# A helical minibinder against a Corynebacterium GyrI-like protein

Target, a GyrI-like domain-containing protein from Corynebacterium: AKSAAVHQELANLDRLRAYLKGHPEMSEVKIETLPSLKLATVRRVIDSYDAEGELWNELMDLLRHSDAVLPASGLSGATFHDSDYRDSGVDIEVWVEVTESFEPPQGLGFSEQPECEIVSATLRGDYSQVPAVTQEIGKFIAERNVETGPMFNIYHVGPAQNPDPTSWVTQLCFPLRASQ

Starting binder, 72 residues: SKEKEKLVKKFQKFEAKLYKKMDKLKAQVEKVEKNNGDSDEGKQEIYELYMLMLGSIGEYQAFILKLLKAEM

Predicted starting complex, target first:
């Protein structure tokens, strides 16, 4: 009886997923290698997930006042550092790729993310399909019994690049944890 | 368990609020596009509305993963 409520909610998610499959432009879930990245970052514990946009505004403002050099088609994304869902106090990091290390002004960070393996799927279109893609990734992880680090999204084409949501390209990623 | 039942109920309320919020945001984007979509102010307003969608989607991702962990 206690697991029936969870099974019902998973069935509701499957119903949503089936609806979204009528409009799908997602790749299959796969494991791939993400090359090393040099990142300019803003990371802060914020009141709620809704405030991610404030971090993006802060990052862009700090970049304008920095020596950072962005590549012509560099990556950008957000990493959700908490291991579980939080009601408040969410540890979010927004970042953009830079070509080389730099001396960051106060408030801006620089970090190097080494080459790593990720579990990911890529979604084309607006964000309405993210729930279905996330469920597929979760199934993939569970089926292979792998451990992962914090989830992150790579926004290959987002609102800043193209205002037409049908053109957006988002990669949902989980880094595989190194062997203990 | 009682904790899992509470989590599922919390997710159902969140999911309903999410769909309502996303519909409202999409309607707001459409309104700005029709009334002011070619101006710099309208483009900025549309961008900010989409950034709210990013935050909401990140929250949904985190919640789904919590439910999947509880199933395991």

The binder's second helix lay along a site rich in aromatic residues, including target Tyr49, Trp56, Tyr85, Tyr127, Tyr155 and Phe174. Its first helix added salt bridges to target Asp50, Asp87 and Asp126. All structures and binding outcomes here came from a model, and none was measured.

Each variant was built on the baseline, the best design up to that point. Residues belong to the binder unless marked as the target's.

## The second helix and its partner helix

The first variant combined Glu59Asp and Glu71Leu. Glu59 lay against target Tyr49 and hydrogen-bonded to target Tyr85, near the like charge of target Asp50, while Glu71 had no lasting contact. The pair was predicted to impair binding. The variant could not be placed reliably on the target, so no contacts were available to explain the loss.

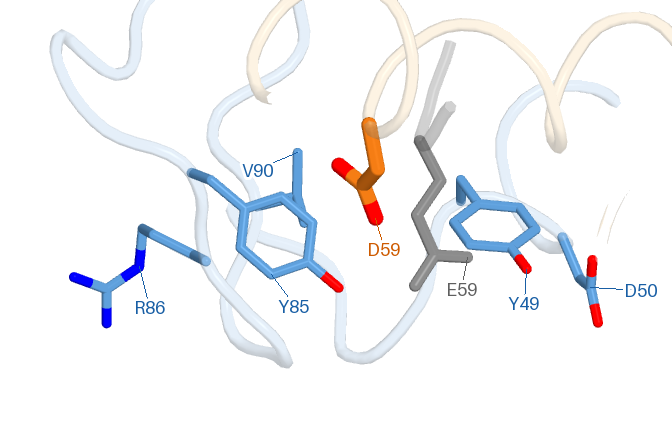
Glu59Asp near target Tyr49, Asp50 and Tyr85, with the old side chain gray, the new one orange and target residues blue. In every panel, a dashed line is a polar contact in that particular model; the text goes by what most predictions agree on, which may be fewer bonds.

Leu67His replaced a leucine that made no consistent contact with the target. Predicted binding stayed about the same, and the starting design remained the baseline. The histidine found no partner either, suggesting that this position contributed little.

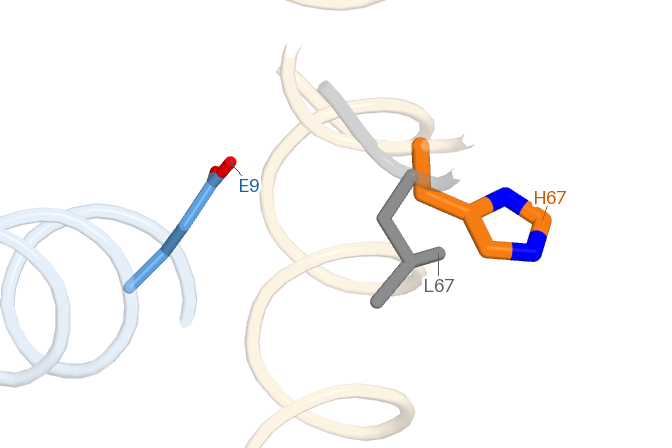
Leu67His, shown with target Glu9.

Leu18Phe and Glu71Thr changed one residue on each helix, neither of which engaged the target. Together they were predicted to improve binding, and both entered the baseline. Phe18 rested on target Val130 and Pro131, Thr71 met target Val6, and Glu15 gained a salt bridge to target Arg17. The larger ring plausibly reached a nonpolar patch that leucine could not, though neither change was tested alone.

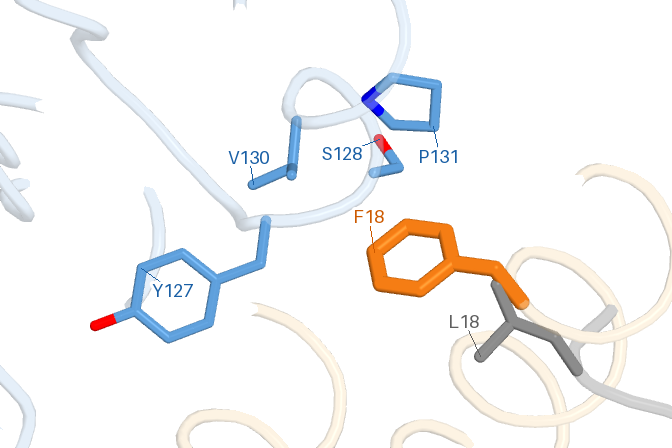
Leu18Phe beside target Tyr127, Ser128, Val130 and Pro131.

## Around target Asp50, Tyr127 and Tyr155

Next came Lys4Arg and Leu52Phe, at residues that touched target Ala5 and Asp50, respectively. Modelled binding was essentially unchanged, and neither was kept. Arg4 lost its contact, while Phe52 met the same aspartate as before, so the extra bulk apparently found nothing new to cover.

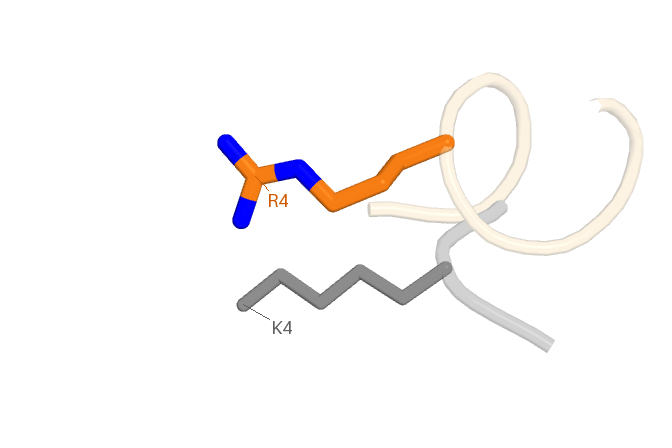
Lys4Arg, with the old binder laid onto the new pose and no target residue close enough to draw.

Leu52His was paired with Leu54His. Leu52 sat against target Asp50, and Leu54 among target Trp56, Tyr127 and Tyr155. This variant was predicted to impair binding and was dropped. His52 only grazed the aspartate, and His54 touched target Tyr155 and Pro159 but left the other two rings. A polar imidazole may have suited this aromatic pocket poorly, although either change could have been responsible.

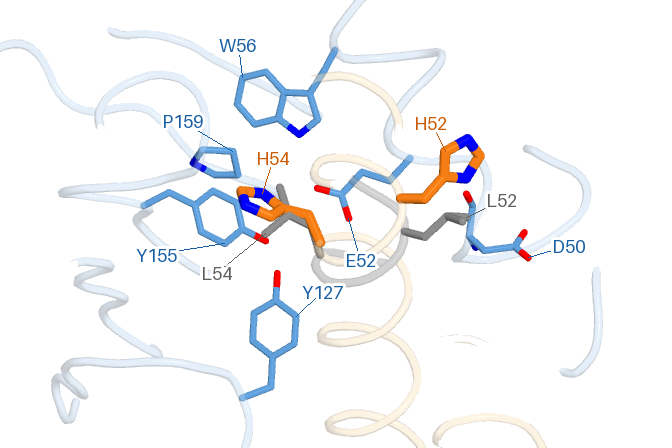
Leu54His and Leu52His among target Asp50, Trp56, Tyr127, Tyr155 and Pro159.

Tyr47Gln and Met53Glu replaced a tyrosine that brushed target Trp56 and Asn57 and a methionine lying on target Tyr127 and Trp168. The prediction hardly moved, so the baseline stood. Gln47 skimmed target Ala160, and Glu53 retained target Tyr127. Both positions seemed peripheral enough to accept polar side chains.

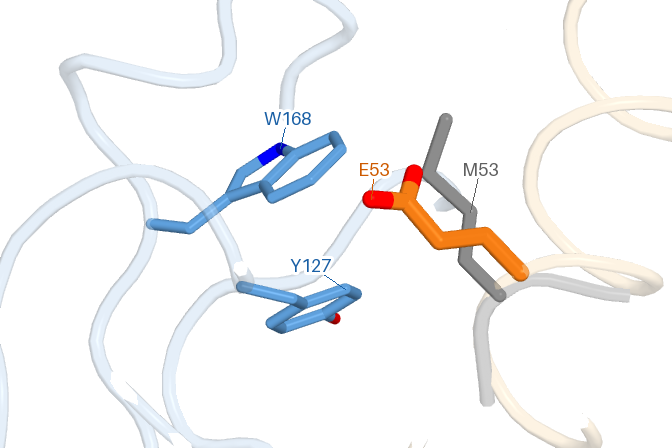
Met53Glu next to target Tyr127 and Trp168.

Leu54Pro and Gly55Ala altered the leucine in the aromatic pocket and its neighbor, whose backbone hydrogen-bonded to target Glu52. The changes were predicted to impair binding and were set aside. Pro54 kept target Tyr127 and Tyr155 but lost target Trp56, and Ala55 touched target Asp50 without making the hydrogen bond. Proline lacks the amide hydrogen that a helix relies on, so distortion was a plausible cause, though it was not isolated.

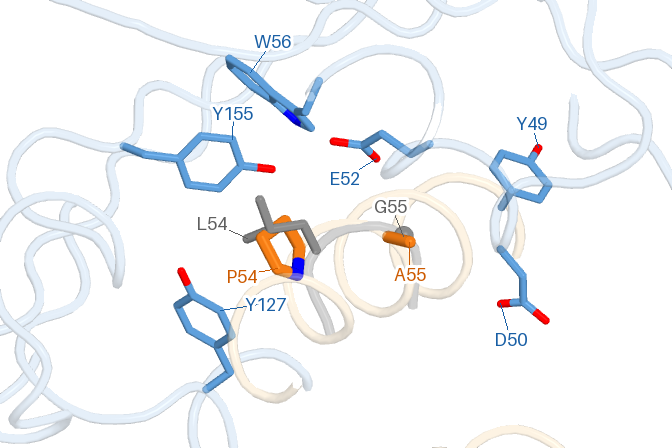
Leu54Pro and Gly55Ala with target Asp50, Glu52, Trp56, Tyr127 and Tyr155.

## The target helices carrying Val6 and Thr134

Thr71Met lengthened a side chain that touched target Val6. It had no clear effect on predicted binding, and threonine stayed. Met71 held no stable contact, which implied that the threonine's contact was worth little by itself.

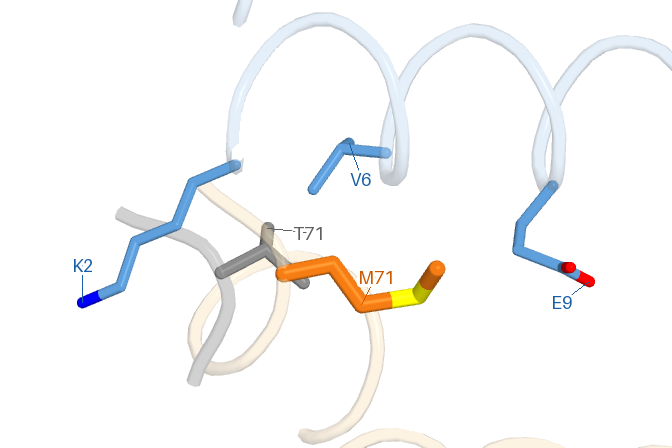
Thr71Met near target Lys2, Val6 and Glu9.

Ile64Phe changed a residue whose only partner was target Thr134. It was predicted to improve binding by a large margin and joined the baseline. Phe64 spread across target Thr134, Gln135 and Gly138, and Ala62 gained a backbone hydrogen bond with target Tyr85. Glycine leaves a hollow on a helix surface, and the ring probably filled this one where isoleucine fell short. As the sole change, it could take the credit.

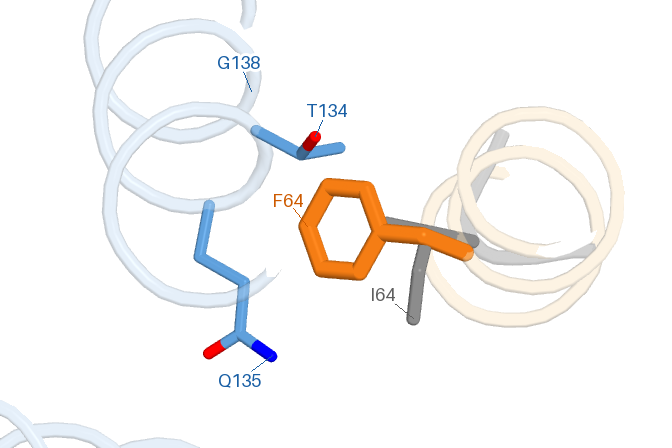
Ile64Phe against target Thr134, Gln135 and Gly138.

Ile57Gly came with Thr71Leu. Ile57 lay on target Tyr127 and Val130, while Thr71 by then only brushed target Ser3, Val6 and His7. The combination was predicted to improve binding and became the baseline. Leu71 settled against target Val6 and Glu9. Gly57 scarcely reached target Val130, but Phe18, Met22 and Lys26 all gained contacts with target Ser128. Removing bulk may have let the first helix sit closer, or leucine may have anchored the end of the second; their shares could not be separated.

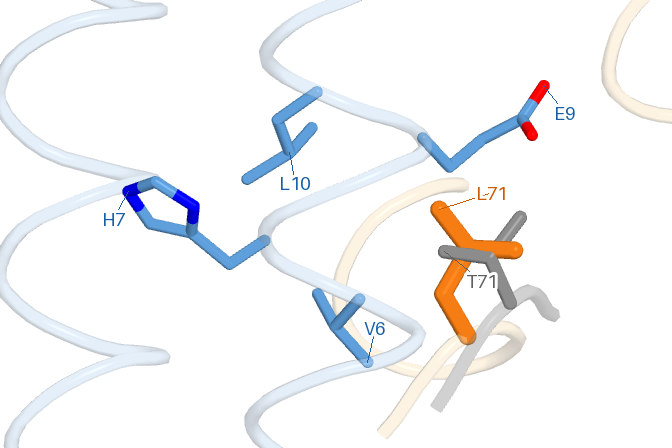
Thr71Leu beside target Val6, His7, Glu9 and Leu10.

## The target's strands

Glu33Gln and Leu65Asn changed a glutamate with no regular partner and a leucine resting on target Phe174. Computed binding remained about level, and neither was adopted. Asn65 still touched that ring, so the contact did not appear to require leucine.

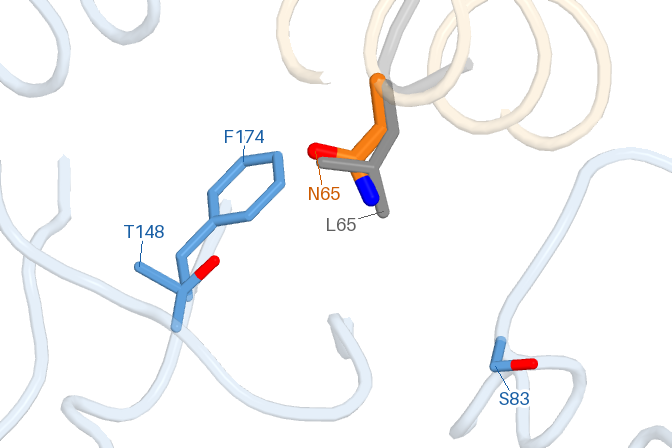
Leu65Asn with target Ser83, Thr148 and Phe174.

Gln61Met and Met72Lys followed. Gln61 hydrogen-bonded to target Asn153 amid target Val130, Thr134, Met151 and Leu172. Met72 touched target Val6, Ile141, Ala142 and Asn145, with a backbone hydrogen bond to target Lys2. The variant was predicted to bind much like the baseline and was not kept. Met61 traded its hydrogen bond for packing that extended to target Phe174, while Lys72 exchanged the old contacts for a hydrogen bond to the backbone of target Val146. Gains and losses may have cancelled.

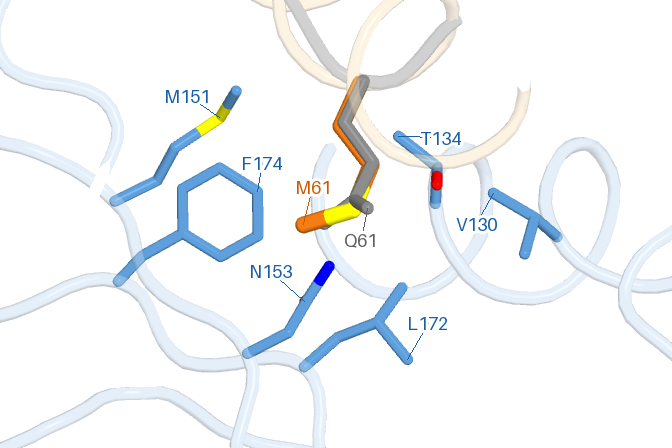
Gln61Met among target Val130, Thr134, Met151, Asn153, Leu172 and Phe174.

## Around target Tyr49

Glu15Gln and Glu59Ala removed two negative charges. Glu15 lightly touched target Arg17, Pro131 and Gln135, and Glu59 still contacted target Tyr49 and Tyr85 near target Asp50. Predicted binding was neither improved nor impaired, leaving the baseline in place. Gln15 hydrogen-bonded to target Gln135, and Ala59 kept only target Tyr49. Relief of charge repulsion perhaps offset the lost hydrogen bond to target Tyr85.

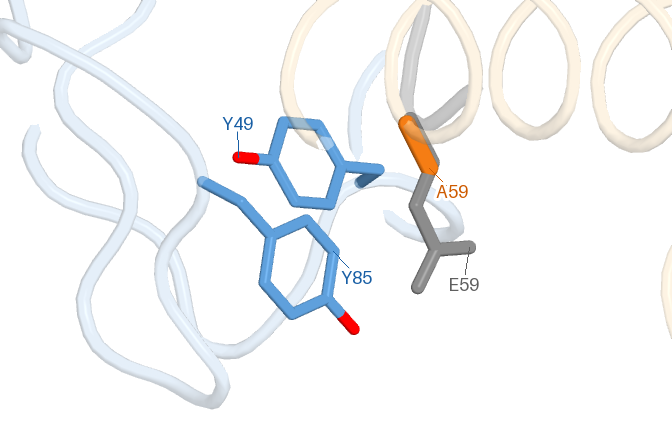
Glu59Ala beside target Tyr49 and Tyr85.

Leu54Ala and Ala62Met shrank a residue lying on target Tyr127 and Tyr155 and enlarged one touching target Tyr49. Modelled binding came out about even, and the pair was not carried forward. Ala54 retained only target Tyr127, while Met62 added target Phe80, Asp82 and Met151. The new packing may have compensated, or alanine may simply have disturbed the pocket less than histidine or proline.

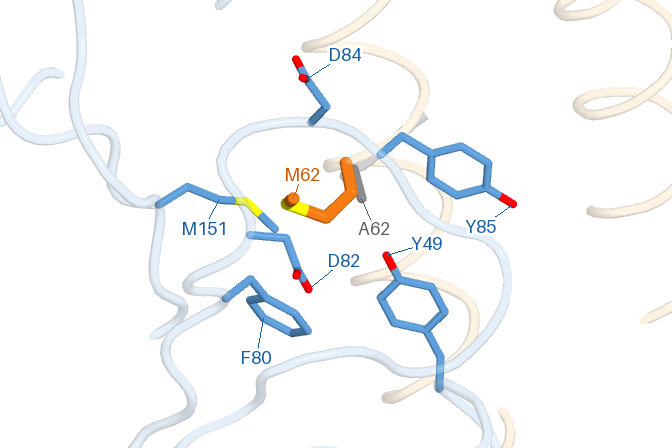
Ala62Met with target Tyr49, Phe80, Asp82, Tyr85 and Met151.

Gly55Met added a side chain where glycine made only glancing contact with target Tyr49 and Glu52. Little difference in binding was predicted, so glycine remained. Met55 lay against target Asp50 and Glu52, acidic residues that probably offered little to a nonpolar chain.

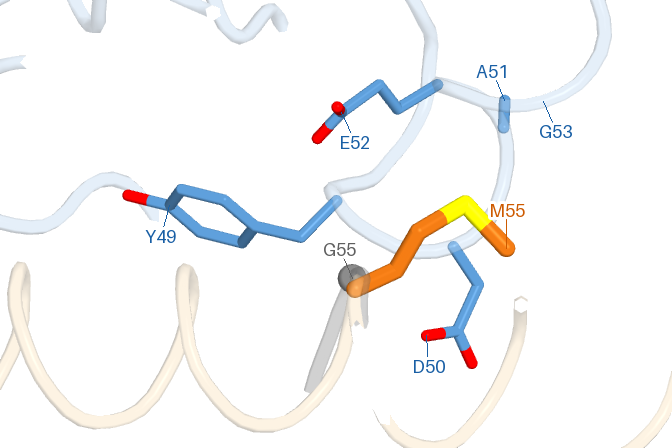
Gly55Met near target Tyr49, Asp50, Glu52 and Gly53.

## The whole interface

The best design carried Leu18Phe, Ile57Gly, Ile64Phe and Glu71Leu relative to the start, and was predicted to bind far better than it.

Final binder: SKEKEKLVKKFQKFEAKFYKKMDKLKAQVEKVEKNNGDSDEGKQEIYELYMLMLGSGGEYQAFFLKLLKALM

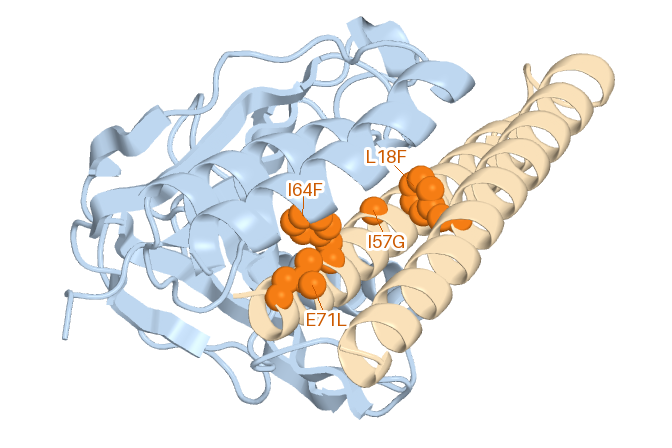
The final complex, with the target pale blue, the binder pale orange and side chains that differ from the start as orange spheres.

The predictions most clearly favored an aromatic ring at binder position 64, covering target Thr134, Gln135 and Gly138. They also favored phenylalanine at 18 against target Pro131, and glycine at 57 together with leucine at 71 against target Val6. That evidence came from paired changes, and Leu71 also appeared in an unfavorable variant alongside Asp59.

The favored design kept leucine at 54 against target Tyr127 and Tyr155, glutamine at 61 reaching the target's strands, and aromatic residues at 50, 60 and 63, which were never varied. The predictions disfavored the pairs that put histidine or proline at 54 or aspartate at 59. They tolerated polar residues at 47, 53, 65 and 67, and gave no reward for extra nonpolar bulk at 52 or 55 beside the target's acidic Asp50 and Glu52.